# Antibody Fv variants against Mycolicibacterium smegmatis MSMEG_5790

The target was the uncharacterized protein MSMEG_5790/MSMEI_5637 from Mycolicibacterium smegmatis.

Target sequence: MPAGVDLEKETVITGRVVDGSGQAVGGAFVRLLDGSDEFTAEVVASATGDFRFFAAPGTWTVRALSSAGNGNVTVAPTGAGIHEVDVKVA

Starting Fv, numbered sequentially along each chain: VH: QVQLVQSGAEVKKPGASVKVSCKASGYTFTKHSIHWVRQAPGQGLEWMGYIKPSDGEAKYNEKFKGKATMTSDTSASTAYMELSSLRSDDTAVYYCARKKKYTDYLLYWGQGTTVTVSS VL: DIVMTQSPSTLSASVGDRVTITCKASQSVYYELAWYQQKPGKAPKLLISDGYRLESGVPSRFSGSGSGTEFTLTISSLQPDDFATYFCQQNYGYPITFGQGTKLEIK

All structures and binding effects were computational predictions, with no experimental measurements behind them.

## 1. VH Asp104→Glu and VL Tyr30→Lys

In the starting design, VH Asp104 formed salt bridges with target Arg31 and Arg63, and VL Tyr30 rested against target Phe29. Together, the mutations were predicted to be favorable for binding, and this candidate became the best design so far.

Glu104 kept the salt bridges and also packed against target Leu33 and Arg63. Lys30 stayed on Phe29 and added a salt bridge to target Glu42. Glutamate's longer reach and lysine's charge could each have helped, but this candidate did not separate them.

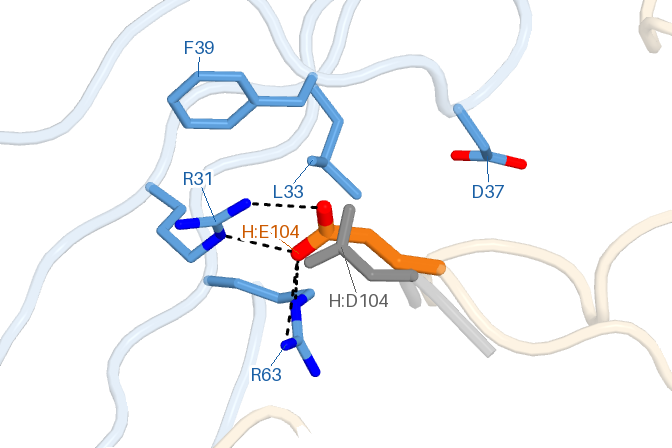
VH Asp104→Glu, with the old side chain in gray, the new one in orange, and target Arg31, Leu33, Asp37, Phe39 and Arg63 in blue. Dashes in these pictures mark polar contacts in a single prediction; the text counts only contacts that most of the models share.

## 2. VH Ala58→Thr and VL Lys30→Arg

VH Ala58 had no lasting contact with the target, while VL Lys30 engaged target Phe29 and Glu42. This candidate was expected to bind about as tightly as the best design so far, and it was not kept.

Thr58 also stayed clear of the target, and Arg30 reproduced lysine's contacts, although VL Tyr94 lost its hydrogen bonds to target Glu38 and Phe39. Either long, positive side chain seemed to suit VL position 30.

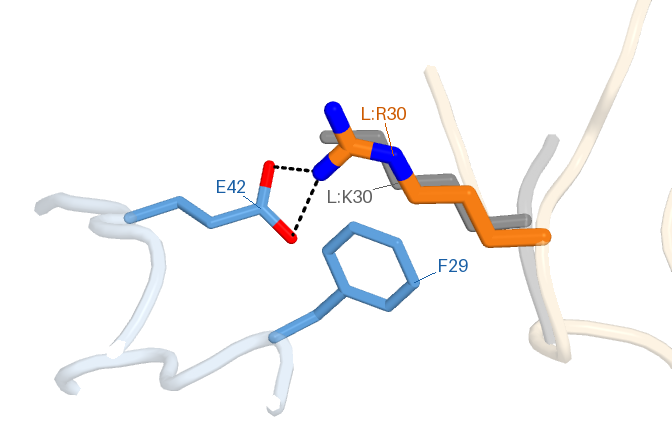
VL Lys30→Arg beside target Phe29 and Glu42.

## 3. VH Tyr102→Gly and VL Asn91→Thr

VH Tyr102 lay against target Thr61 and Thr74, and its backbone hydrogen-bonded to target Asp37. The backbone of VL Asn91 bonded to target Arg31. With both mutations, the modelled complex was about as stable as before, and neither was carried forward.

Gly102 preserved the backbone bond, whereas Thr91 only grazed Arg31. The tyrosine ring appeared dispensable, though new contacts, including a hydrogen bond from VH Tyr105 to target Arg63, may have offset the losses.

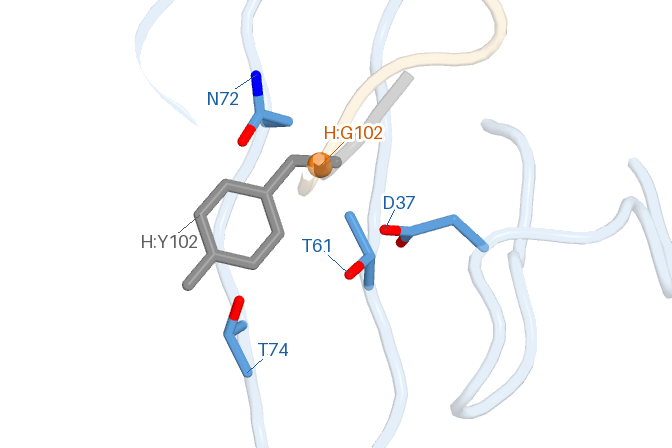
VH Tyr102→Gly with target Asp37, Thr61, Asn72 and Thr74.

## 4. VH Glu104→Gly

VH Glu104 bridged target Arg31 and Arg63 and touched target Leu33. Replacing it with glycine was computed to be unfavorable for binding, so glutamate stayed.

Gly104 made no persistent contact, and the salt bridge from VL Glu32 to Arg63 also disappeared. VH Tyr102 and Thr103 picked up contacts with Arg63, but these apparently could not replace a carboxylate reaching both arginines.

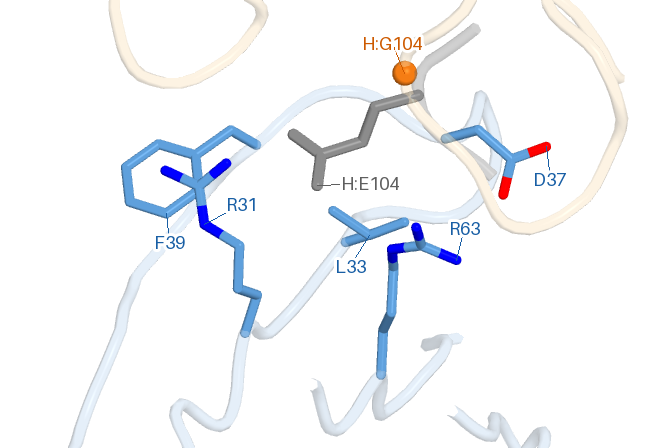
VH Glu104→Gly near target Arg31, Leu33 and Arg63.

## 5. VH His35→Lys and VL Tyr31→Ile

VH His35 hydrogen-bonded to target Glu38. VL Tyr31 covered target Phe29, Leu65, Ser66 and Ser67 and bonded to the Ser67 backbone. The variant was expected to bind far more weakly than the best design so far and was dropped.

Lys35 formed a salt bridge with Glu38 while VH Lys99 lost its own, suggesting that the lysines competed. Ile31 gave up the tyrosine's contacts and merely brushed target Asn70. Either mutation, or both, could have caused the decline.

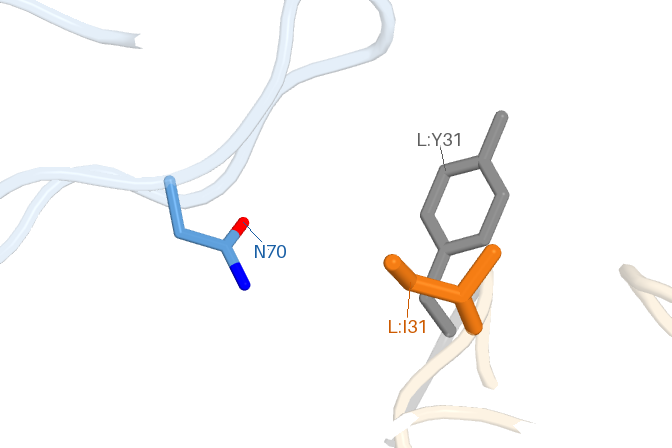
VL Tyr31→Ile near target Asn70, with the previous binder superimposed on the new pose.

## 6. VH Lys101→His

VH Lys101 made only glancing contact with target Asp37. With histidine there, the complex was predicted to be less stable, and lysine was retained.

His101 was just as peripheral. Elsewhere, VH Lys52 and Lys99 lost packing against target Ser36 and Asp37, respectively, while VH His32 gained a hydrogen bond to Asp37. The contacts gave no clear explanation, although losing positive charge near this acidic loop may have mattered.

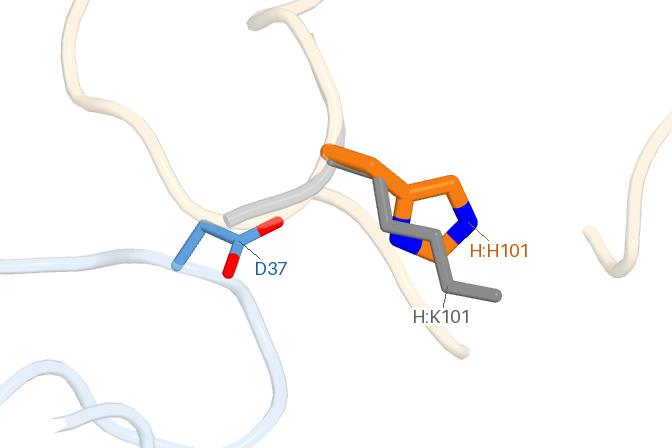
VH Lys101→His beside target Asp37.

## 7. VH Thr103→Trp

VH Thr103 lightly touched target Leu33, Asp37 and Arg63. Tryptophan was predicted to be unfavorable for binding and was not adopted.

Trp103 spread across target Arg63, Asn70, Gly71 and Asn72, but VL Asp50 lost its salt bridge to Arg63. The bulky ring probably disturbed the polar network around that arginine, costing more than its packing returned.

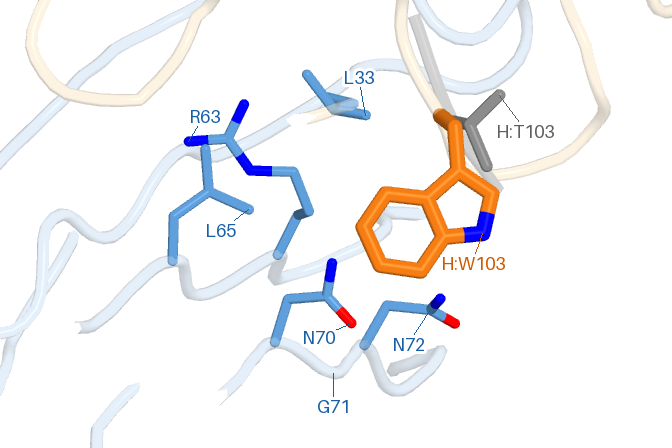
VH Thr103→Trp among target Leu33, Arg63, Leu65, Asn70, Gly71 and Asn72.

## 8. VL Glu32→Asn

VL Glu32 formed salt bridges with target Arg31 and Arg63 and lay against target Arg31 and Leu65. The asparagine variant was expected to bind more tightly, and it became the best design so far.

Asn32 kept only the packing against Arg31, and VH Glu104 now packed against that arginine too. With VH Glu104 and VL Asp50 already serving the arginines, another acid may have brought more repulsion and desolvation cost than benefit.

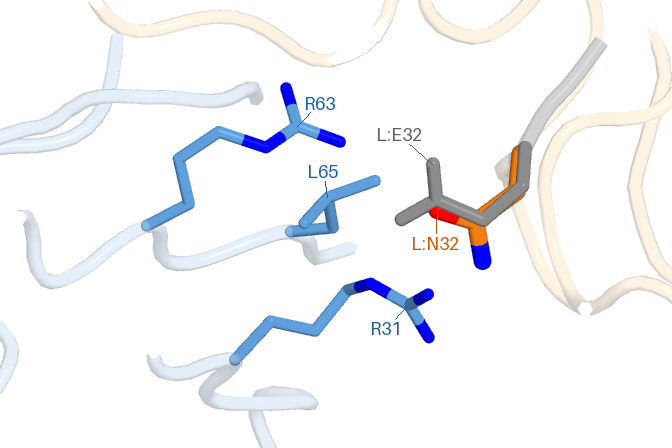
VL Glu32→Asn with target Arg31, Arg63 and Leu65.

## 9. VH Glu104→Ile and VL Asn32→Lys

VH Glu104 paired with target Arg31 and Arg63 and touched target Leu33, while VL Asn32 sat against Arg31. Given both mutations, the complex was predicted to be far less stable, and they were discarded.

The binder could not be placed reliably, so its new contacts were unknown. Removing an acid while adding a positive charge beside the arginines plausibly spoiled the charge match, though each mutation's share was unresolved.

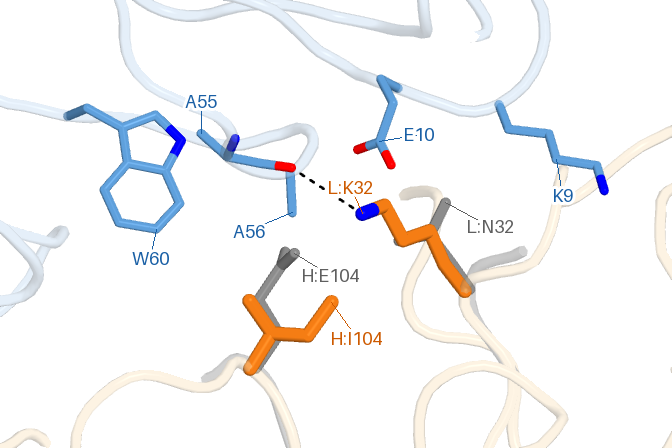
VH Glu104→Ile and VL Asn32→Lys with target Lys9, Glu10, Ala55, Ala56 and Trp60, the previous binder overlaid on the new pose.

## 10. VH Tyr50→Asn

VH Tyr50 leaned against target Glu38. The mutation was computed to be roughly neutral for binding, leaving the best design so far unchanged.

Asn50 scarcely reached Glu38, and VH His32 gained a hydrogen bond to target Asp37. Glu38 kept its polar partners, which probably mattered more than the aromatic cover.

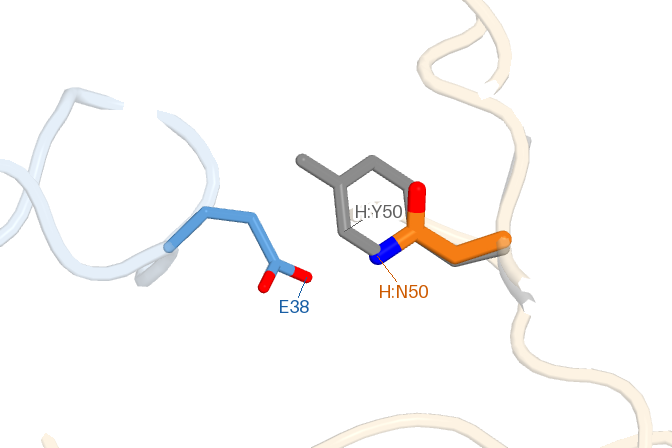
VH Tyr50→Asn beside target Glu38.

## 11. VH Lys99→Phe and VL Arg53→Thr

VH Lys99 lay along target Asp37 and Glu38, bonding to the former's backbone and forming a salt bridge with the latter. VL Arg53 hydrogen-bonded to target Asn70 and the Ala90 backbone. Weaker binding was expected than for the best design so far, and the candidate was set aside.

Phe99 retained the packing without the polar bonds, and Thr53 held only the hydrogen bond to Asn70. The lost charge pair was a plausible cause, but the shorter VL side chain could also have contributed.

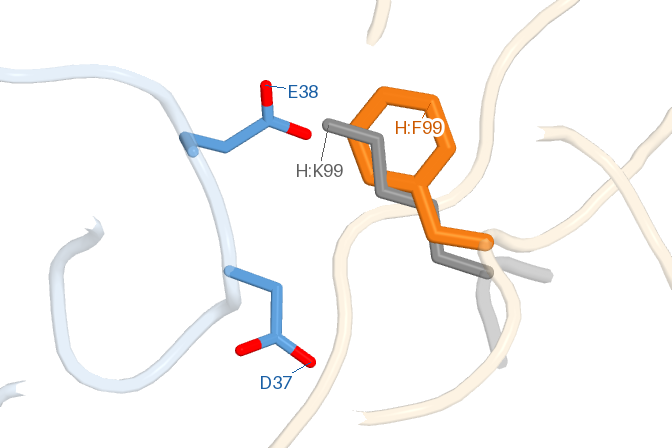
VH Lys99→Phe with target Asp37 and Glu38.

## 12. VL Tyr52→Gln

VL Tyr52 packed against target Gly69 and Asn70 and hydrogen-bonded to target Asn70 and Ala90. With glutamine in its place, the modelled complex was more stable, making this the best design so far.

Gln52 had no consistent target contact, while VL Asn32 gained a hydrogen bond to target Arg31. Removing the ring may have let VL settle more favorably, but the contacts did not fully explain the gain.

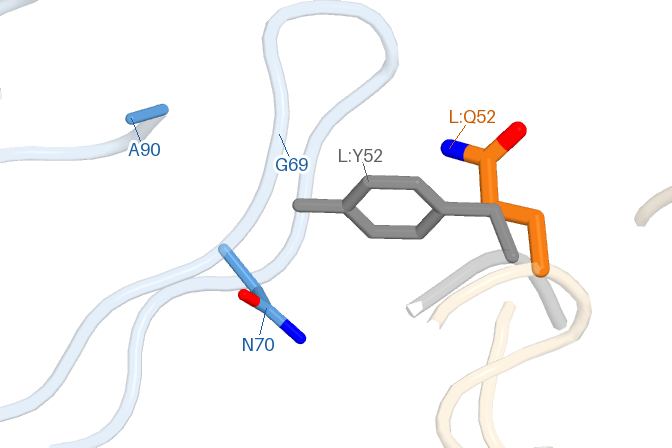
VL Tyr52→Gln near target Gly69, Asn70 and Ala90.

## 13. VL Tyr31→Gln

VL Tyr31 rested on target Phe29, Leu65 and Ser66 and bonded to the Ser67 backbone. Glutamine was predicted to be strongly unfavorable for binding, so tyrosine remained.

Gln31 only skimmed Leu65. Its neighbors also suffered: VL Lys30 lost its salt bridge to target Glu42, and VL Asn32 its hydrogen bond to target Arg31. The ring likely both covered a hydrophobic patch and positioned the binder loop, consistent with the isoleucine in candidate 5.

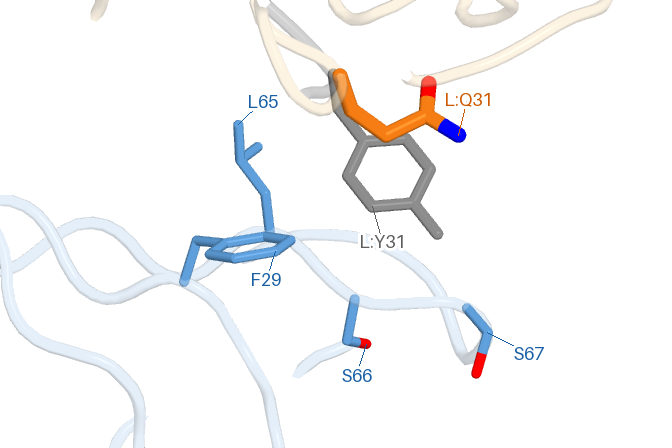
VL Tyr31→Gln with target Phe29, Leu65, Ser66 and Ser67.

## 14. VL Lys30→Tyr

VL Lys30 lay against target Phe29 and paired with target Glu42. With the starting tyrosine restored, the variant was expected to bind far more weakly than the best design so far, and it was not kept.

Tyr30 still touched Phe29 but could not form the salt bridge, and VL Tyr31 lost its packing against target Phe29 and Leu65. Together with the tolerated arginine, this suggested that the position needed a flexible, positive side chain, and that lysine had contributed in candidate 1.

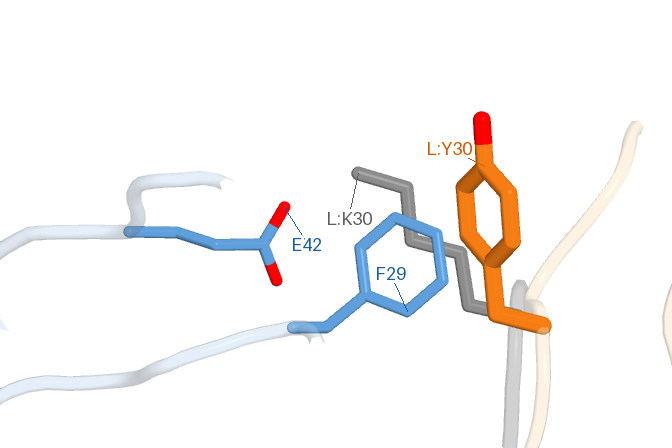
VL Lys30→Tyr beside target Phe29 and Glu42.

## Final design and target preferences

Candidate 12 was the best overall, with far better predicted binding than the start and a confidently modelled interface. It carried VH Asp104→Glu together with VL Tyr30→Lys, Glu32→Asn and Tyr52→Gln.

Final sequence: VH: QVQLVQSGAEVKKPGASVKVSCKASGYTFTKHSIHWVRQAPGQGLEWMGYIKPSDGEAKYNEKFKGKATMTSDTSASTAYMELSSLRSDDTAVYYCARKKKYTEYLLYWGQGTTVTVSS VL: DIVMTQSPSTLSASVGDRVTITCKASQSVKYNLAWYQQKPGKAPKLLISDGQRLESGVPSRFSGSGSGTEFTLTISSLQPDDFATYFCQQNYGYPITFGQGTKLEIK

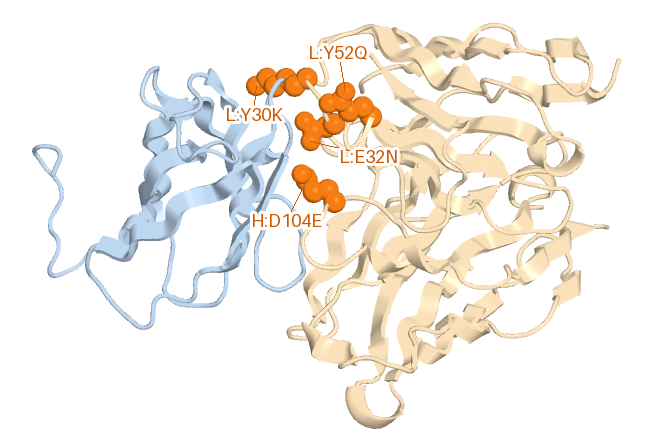
The whole final complex, with the target in pale blue, the binder in pale orange and side chains that differ from the start as orange spheres.

The predictions favored lysine or arginine at VL 30 to span target Phe29 and Glu42, tyrosine at VL 31 over target Phe29 and Leu65, and an acid at VH 104 for target Arg31 and Arg63. Alongside these, they preferred neutral asparagine to glutamate at VL 32, and glutamine to tyrosine at VL 52. The target's acidic Asp37–Glu38 loop appeared to suit lysine at VH 101 and, less certainly, at VH 99, whereas the rings at VH 50 and 102 seemed optional.

The predictions argued against a bulky ring at VH 103, losing the ring at VL 31, and stripping the charge from VL 30 or VH 104. Matching the target's charges without crowding them appeared to matter more than adding contacts.